Mutating a nanobody against an SCP2 domain

The surface this nanobody covers is a stretch of beta strands and adjoining loops on an SCP2 domain-containing protein from Paracoccaceae. Exposed valines and threonines lie there alongside other polar and charged side chains. All structures and effects on binding described here come from a predictive model, not from the bench.

The target sequence is: MQVDATKDFKRSREKVLAKFRSPERIEEVLRRMSIEATRIAEPPQPAWDCAIHWRDAPRNFRAVMTETVPHETIVLNITSDLATIVITCEFYDLPDDGCQVNATADITAKSMMMTMALQSMRLVKGKASDRLKRMITLIGQP

The starting nanobody is: DVQLQESGGGLVQAGGSLRLSCAASGSISSLNIVGWWRQAPGKEREFVARILGGTRIKLADSVKGRFTISIDSAENTLALQMNRLKPEDTAVYYCFAVGERVYWGQGTQVTVSS

In silico complex, binder last:
């Protein structure tokens, strides 16, 4: 399952990248999105052990952030027992010293049962796209 | 836990070719990101190439047209074909992968003489 989001900022690519590179900013945004995060690795490749409550149960996952193409691409690799999520953020210059962030989330199930569950969830892709857009917006804003 | 081991480094004349390989203890195709970084003496580690999701290739501008990155699923190896080598390509080349954590190989020395 693939989900996309795009956000335009009235700030330079370098300023927006600085926000995405900040582990403190990432942790702040995760808290606002009701995700508990404990940092387990420091830059340049920070990582977190994370938890959410979903359907009245805690769900644990690990997130690893890597700037895979310097100044162009940041990837957040999210791993859990049930699925892998790879969020690829691409950064483009816009006129008037702006920046566009394109985010793509690729969700891959680790079991046949989760594969079938993800296929049945295609009607909720719009909500997932809105959450992805909210996340990149909160990270990249001043 | 994934262990990565590079091979194929060595000394080569400028204009020559070299092929690096990276063997993995687990399935390379199950890793979301695999690639190569390099570090020249006195410099910071720099990006060379990566494959995302087994199909999405990116190369550093400095190596485009000269280097090719690929996965050999049958051998469970990541490869870097390096052609038209320059003295500036002299570095320790590191295999890396991203899964539950970032995995690094120990590196293989590539030396390009003029």
């Amino acid at each position: 399952m693939q989900v996309d989001a795009t956000k335009d900022f009235k700030r330079s690519r370098e300023k927006v990248l600085a926000k995405f590179r900040s582990p403190e900013r990432i942790e702040e945004v995760l808290r606002r999105m009701s995700i508990e995060a404990t940092r387990i690795a420091e830059p340049p490749q920070p990582a977190w052990d994370c938890a959410i409550h979903w359907r009245d149960a805690p769900r644990n996952f690990r997130a690893v952030m890597t700037e895979t193409v310097p100044h162009e691409t940041i990837v957040l690799n999210i791993t859990s027992d049930l699925a892998t999520i790879v969020i690829t953020c691409e950064f483009y210059d816009l006129p008037d010293d702006g920046c566009q962030v394109n985010a793509t989330a690729d969700i891959t199930a680790k079991s046949m049962m989760m594969t079938m569950a993800l296929q049945s969830m295609r009607l909720v892709k719009g909500k997932a796209s809105d959450r992805l857009k909210r996340m990149i917006t909160l990270i990249g804003q001043p | 836990d994934v262990q990565l081991q590079e091979s194929g480094g060595g000394l080569v004349q400028a204009g020559g070719s070299l092929r690096l390989s990276c063997a993995a203890s687990g399935s390379i195709s199950s890793l979301n990101i695999v690639g190569w970084w390099r570090q020249a003496p006195g410099k910071e580690r720099e990006f060379v190439a990566r494959i995302l999701g087994g199909t999405r290739i990116k190369l550093a501008d400095s190596v485009k047209g000269r280097f090719t990155i690929s996965i050999d699923s049958a051998e469970n190896t990541l490869a870097l074909q390096m052609n038209r080598l320059k003295p500036e390509d002299t570095a320790v080349y590191y295999c890396f992968a991203v899964g539950e954590r970032v995995y690094w190989g120990q590196g293989t020395q590539v030396t390009v003489s003029s």

Residues are numbered sequentially along each chain, without an antibody numbering scheme. Every mutation is in the binder, and each design is built from and compared with the working design, the best so far.

The first design combines p.Asn32Asp in CDR1 with p.Arg101Tyr and p.Val102Gln in CDR3, and is predicted to bind far more weakly. Binder Asn32 hydrogen-bonds to target Asn77, Val102 rests against target Gln45, and Arg101 sits near the like charge of target Arg62. Removing that repulsion seems sensible, but aspartate also gives up asparagine's hydrogen-bond donor. The model cannot place the variant reliably, and no single mutation can be blamed.

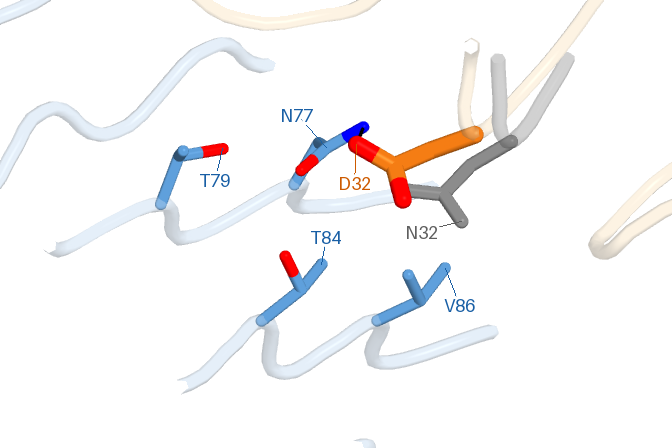
Position 32 with p.Asn32Asp, near target Asn77 and Val86, with the old side chain gray, the new one orange and the target's residues blue. In every panel, a dashed line is a polar contact in that particular model; the text goes by what most predictions agree on, which may be fewer bonds.

Next comes p.Leu52Gln in CDR2, which the calculation strongly disfavors. The leucine lies against target Val75, a hydrophobic pairing. With no dependable complex to inspect, one can only infer that a polar amide fails to replace that contact in these surroundings.

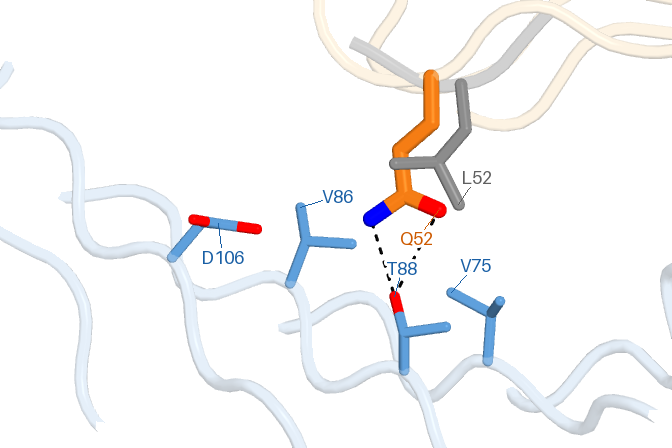
The p.Leu52Gln site with target Val75, Val86 and Thr88.

Together, p.Asn32Asp, p.Arg50Gln and p.Leu52Thr are predicted to be very damaging. Binder Arg50, in CDR2, only grazes target Thr68, Val69 and Thr73, while the other mutations disturb the contacts with target Asn77 and Val75. The binding geometry becomes uncertain, leaving their effects inseparable.

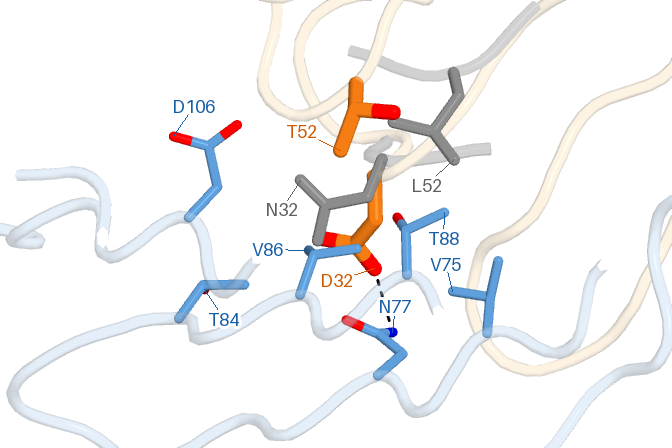
Mutations p.Asn32Asp and p.Leu52Thr beside target Val75, Asn77 and Val86.

With p.Val98Phe in CDR3, the nanobody is much less likely to bind, by the model. The valine sits against target Val64 and Asn77. An aromatic ring offers more surface but needs more room, which this framework of neighbors may not provide; no trustworthy structure shows whether that is so.

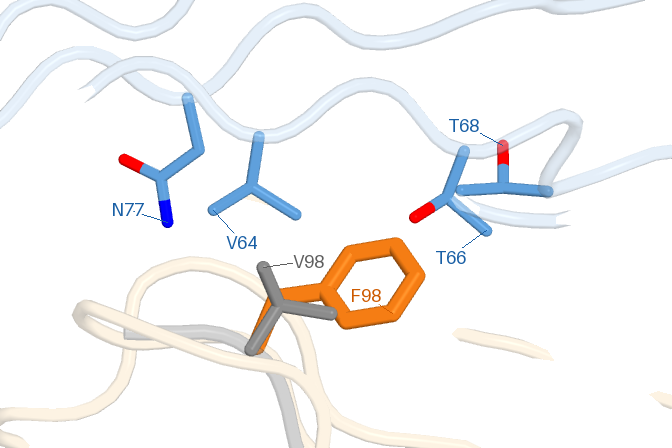
The p.Val98Phe site with target Val64, Thr66 and Asn77.

A design carrying p.Asn32His, p.Arg56Lys and p.Glu100Ser is predicted to bind much more weakly, and finds no settled position. Histidine puts a ring where the binder's amide meets target Asn77. Lysine keeps the charge, but not the reach, of the CDR2 arginine paired with target Asp106. Serine shortens the CDR3 side chain touching target Thr79. Any of these could matter.

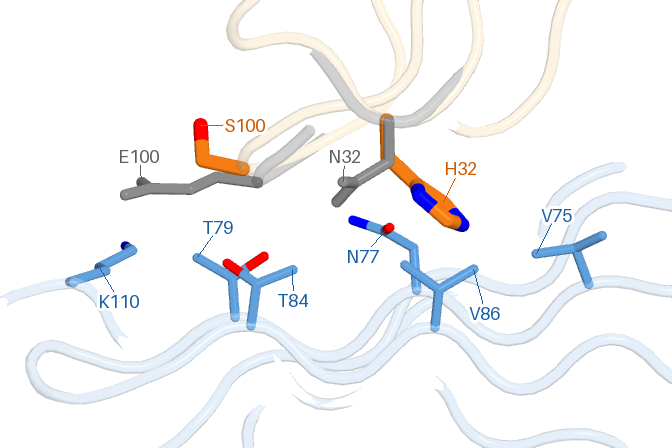
Mutations p.Asn32His and p.Glu100Ser, overlaid on the working design's pose, near target Asn77 and Thr79.

The pair p.Val98Ala and p.Val102Ile is heavily disfavored by the calculation. Alanine offers less surface to target Val64 and Asn77, while isoleucine adds bulk beside target Gln45. Both remain hydrophobic, so shape may be the problem, though the new contacts cannot be determined.

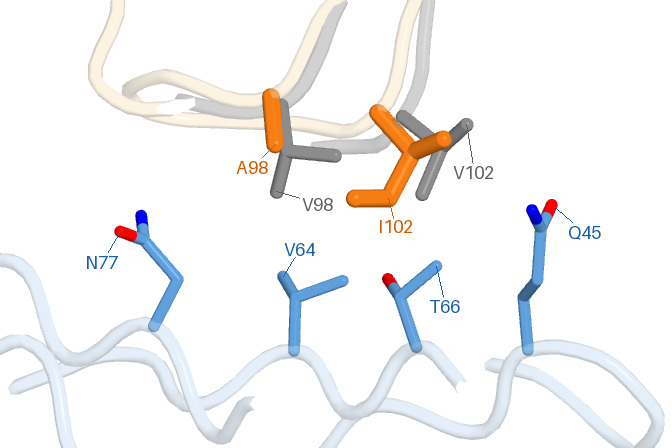
Mutations p.Val98Ala and p.Val102Ile, overlaid on the working design's pose, near target Gln45, Val64 and Asn77.

Trimming a CDR1 side chain with p.Ile33Val is predicted to be advantageous. Valine keeps isoleucine's contacts with target Thr68 and Val75. Elsewhere, binder Arg50 settles against target Val69 and Leu52 against target Thr88, while Val98 leaves target Val64 and framework Trp104 loses its hydrogen bond and packing with target Gln45. The smaller side chain perhaps lets the nanobody reseat itself. This becomes the working design.

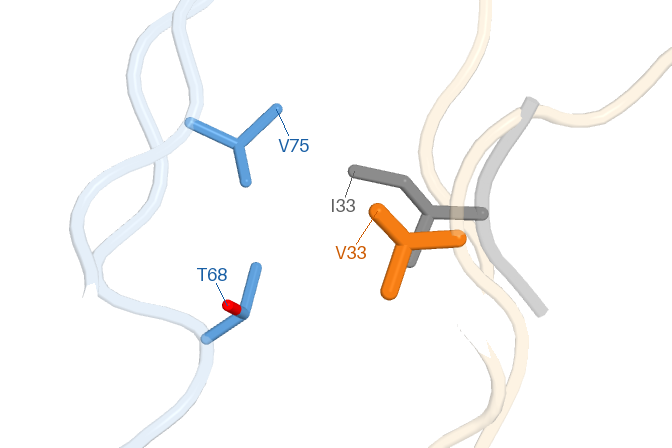
The p.Ile33Val site with target Thr68 and Val75.

Adding p.Arg50Gln and p.Arg56Lys makes binding far less likely, by the model. Binder Arg50 now leans on target Val69, whereas Arg56 merely brushes target Thr88 and Glu90. The variant loses a positive charge and shortens both side chains, but its placement is too doubtful to say what matters.

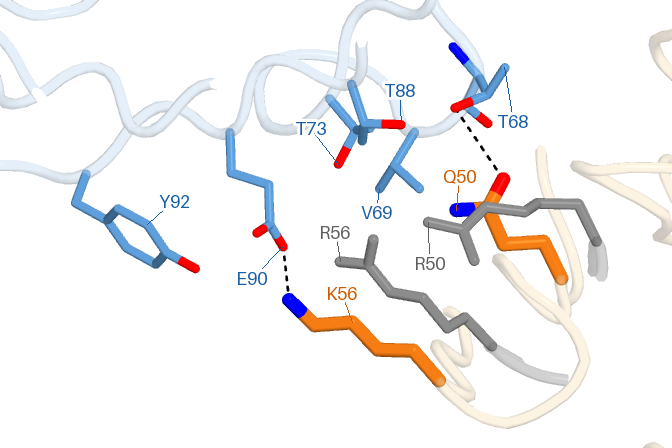
Mutations p.Arg50Gln and p.Arg56Lys near target Val69, Thr88 and Glu90.

In CDR3, p.Gly99Tyr is predicted to be severely damaging, leaving no credible complex. The glycine hydrogen-bonds to target Asn77 through its backbone. Glycine permits close approaches and unusual backbone angles, so a bulky ring plausibly prevents that bond.

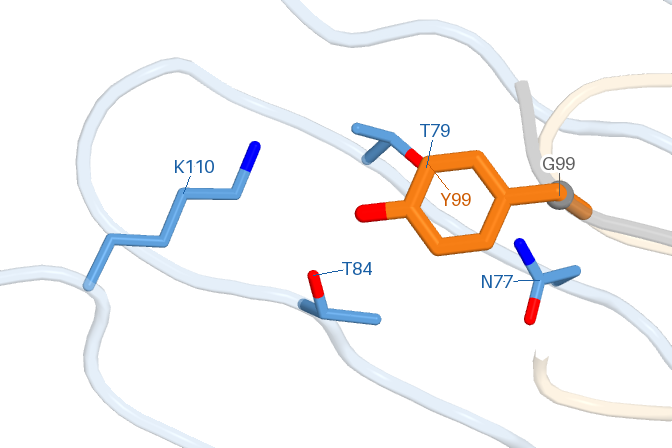
Mutation p.Gly99Tyr, overlaid on the working design's pose, near target Asn77 and Thr79.

Combining p.Asn32Tyr with p.Val33Leu gives a nanobody predicted to bind far more weakly. These binder positions touch target Asn77 and Val86, and target Thr68 and Val75, respectively. Both side chains grow and may crowd CDR1 against the strands, although the model offers no firm arrangement.

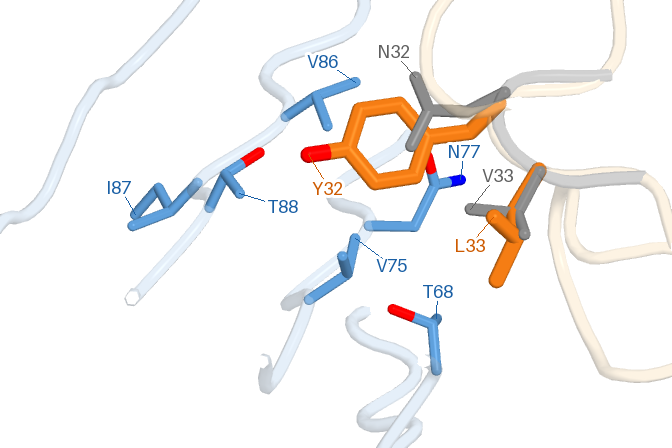
Mutations p.Asn32Tyr and p.Val33Leu, overlaid on the working design's pose, near target Thr68, Val75, Asn77 and Val86.

The calculation also sharply disfavors p.Val33Arg with p.Val98Leu. Arginine brings a long, charged side chain to the small contact with target Thr68 and Val75, and leucine reshapes the one with target Thr66 and Asn77. Burying a charge is a plausible cost, but the docking is unresolved and neither mutation is isolated.

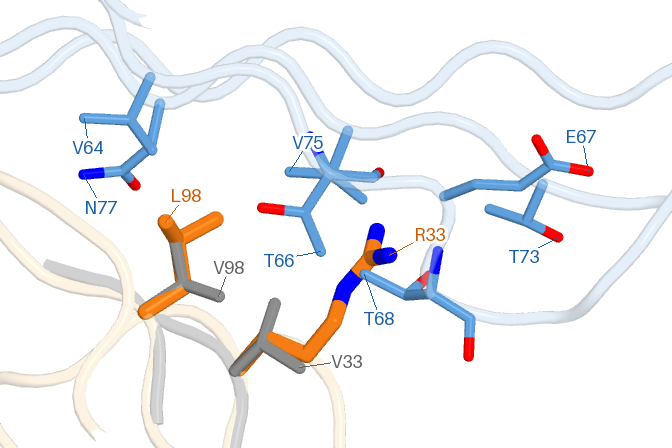
Mutations p.Val33Arg and p.Val98Leu, overlaid on the working design's pose, near target Thr66, Thr68, Val75 and Asn77.

With p.Leu52Phe and p.Arg56Lys, binding is predicted to be much weaker. A rigid ring replaces the leucine against target Thr88, and lysine replaces an arginine at the fringe of the interface. No reliable structure emerges. Every design containing Lys56 has fared badly, but always alongside other mutations.

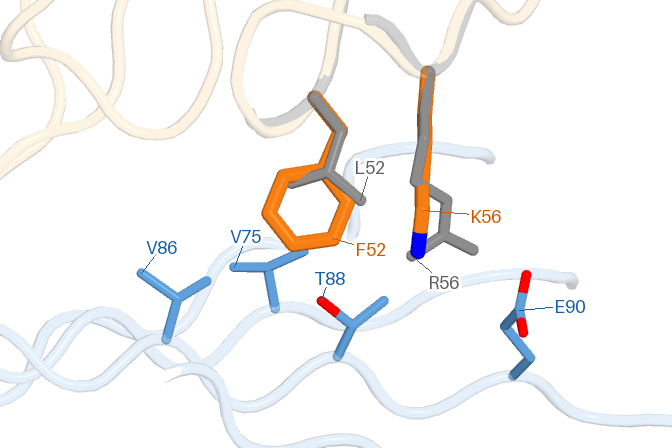
Mutations p.Leu52Phe and p.Arg56Lys, overlaid on the working design's pose, near target Thr88 and Glu90.

On its own, p.Arg50Gln is predicted to be highly damaging, and the model cannot settle on a complex. Arginine's long stem lies against target Val69, and in this setting the shorter, neutral glutamine apparently cannot substitute. The earlier pairing with Lys56 therefore says little about lysine.

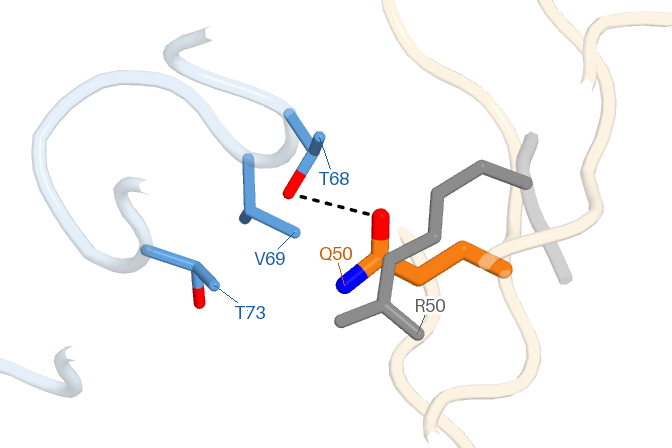
The p.Arg50Gln site with target Thr68, Val69 and Thr73.

Tried again with Val33 in place, p.Val98Phe leaves the nanobody far less likely to bind, by the model. Binder Val98 here touches target Thr66 and Asn77. The ring again yields no dependable geometry, so the CDR1 trim alone does not accommodate it.

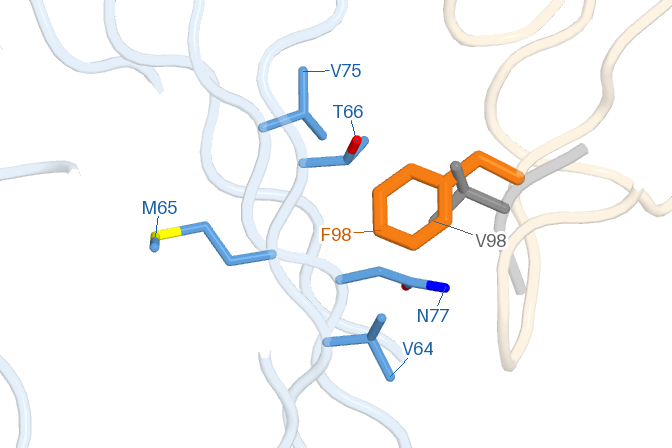
The p.Val98Phe site with target Val64, Thr66, Val75 and Asn77.

The combination of p.Arg50Gln, p.Val98Phe and p.Glu100Asp is predicted to bind more tightly, and becomes the working design. Binder Gln50 keeps the contact with target Val69 and now lies against target Thr68 and hydrogen-bonds to it. Phe98 spreads across target Val64, Thr66, Val75 and Asn77, as a flat ring can on a sheet. Asp100 gives up target Thr79 and only skims the surface. In CDR2, Lys58 gains a hydrogen bond to target Thr73 and a salt bridge to target Glu90, while binder Val102 reaches target Thr66.

Gln50 and Phe98 are each damaging alone in the predictions, so the mutations appear to depend on one another. Whether Asp100 enables the others or simply accompanies them is untested.

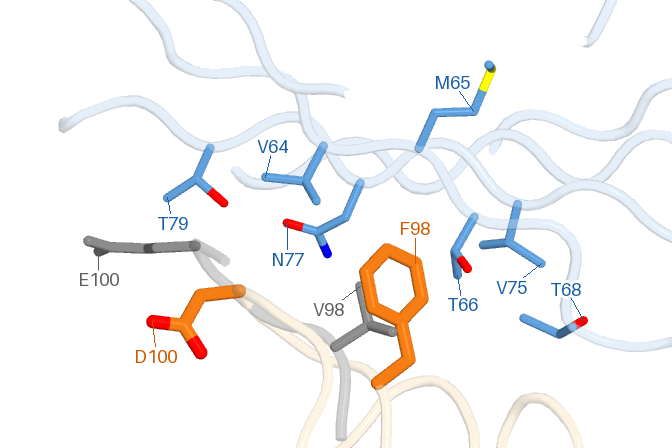
Mutations p.Val98Phe and p.Glu100Asp near target Val64, Thr66, Val75, Asn77 and Thr79.

Introducing p.Leu52Ile and p.Asp100Val is strongly disfavored by the calculation. Isoleucine, branched nearer the backbone, trades leucine's packing against target Thr88 for glancing contacts, and Val100 scarcely reaches target Val64. Binder Gln50 loses its packing with target Thr68, and Lys58 its hydrogen bond to target Thr73. Although binder Asn32 regains its bond to target Asn77, CDR2 seems to sit more loosely.

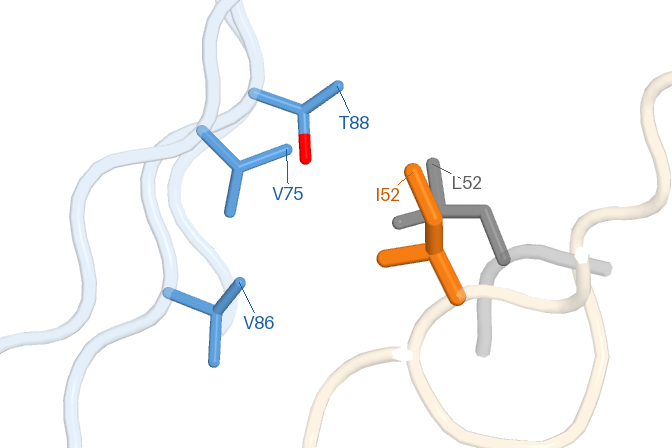
The p.Leu52Ile site with target Val75, Val86 and Thr88.

A design with p.Asn32Gly, p.Lys58Ala and p.Phe98Trp is predicted to bind far more weakly. Glycine removes the side chain touching target Val86, alanine cannot form lysine's salt bridges to target Glu72 and Glu90, and tryptophan enlarges an already well-surrounded ring. Each is a plausible cause, and no convincing complex distinguishes them.

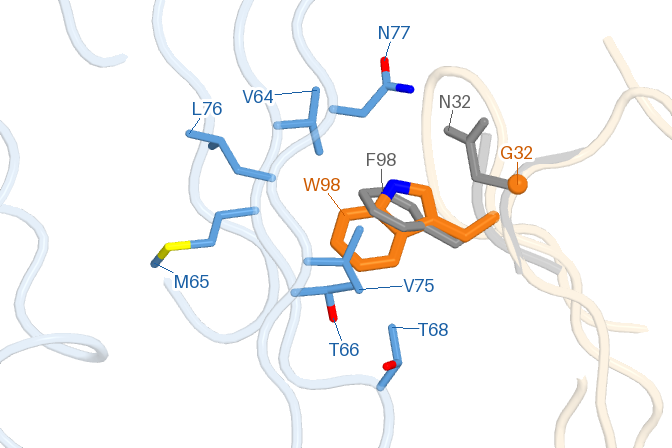
Mutations p.Asn32Gly and p.Phe98Trp, overlaid on the working design's pose, near target Val64, Thr66, Val75 and Asn77.

Pairing p.Asn32Thr with p.Leu52Gln is predicted to be advantageous, and both are kept. Binder Thr32 preserves the contact with target Val86 and adds packing and a hydrogen bond with target Asn77, a good use of a side chain bearing both methyl and hydroxyl groups. Gln52 replaces leucine's packing against target Thr88 with a hydrogen bond, while binder Lys58 loses its bond to target Thr73. Gln52 was disfavored in the starting design, so its fit probably depends on Thr32, the intervening mutations, or both.

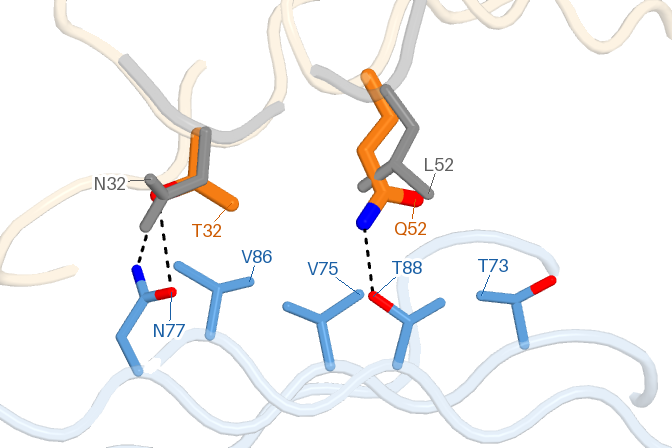
Mutations p.Asn32Thr and p.Leu52Gln near target Asn77, Val86 and Thr88.

This is the best design overall, carrying p.Asn32Thr, p.Ile33Val, p.Arg50Gln, p.Leu52Gln, p.Val98Phe and p.Glu100Asp. It is predicted to bind far more tightly than the start, and the model is confident about its interface.

The final sequence is: DVQLQESGGGLVQAGGSLRLSCAASGSISSLTVVGWWRQAPGKEREFVAQIQGGTRIKLADSVKGRFTISIDSAENTLALQMNRLKPEDTAVYYCFAFGDRVYWGQGTQVTVSS

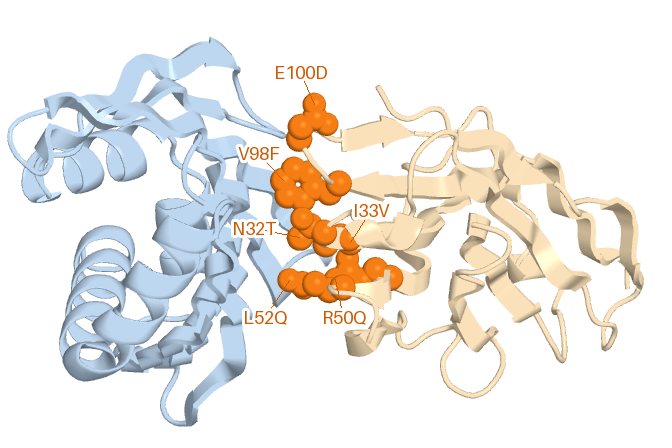
The final complex, with the target pale blue, the binder pale orange and side chains that differ from the start as orange spheres.

Against this target, the predictions favor close packing across the strands, supported by neutral hydrogen bonds. Binder Phe98 covers target Val64, Met65, Thr66, Val75 and Asn77, flanked by a small hydrophobic Val33 against target Thr68 and Val102 against target Gln45 and Thr66. Target Asn77 takes hydrogen bonds from a compact Thr32 and the backbone of Gly99. Binder glutamines at 50 and 52 suit the hydroxyls of target Thr68 and Thr88. Positive side chains at binder 56 and 58 meet target Glu90, with Lys58 also reaching Glu72, and the framework aromatics Trp37 and Phe47 cover the loop at target Pro70.

The predictions argue against bulk at binder position 99 and, less directly, against larger residues at 32 and 33 or stripping Lys58 of its charge. They also caution against treating Gln50, Gln52 or Phe98 as independent gains, since each is favored only in combination with other mutations.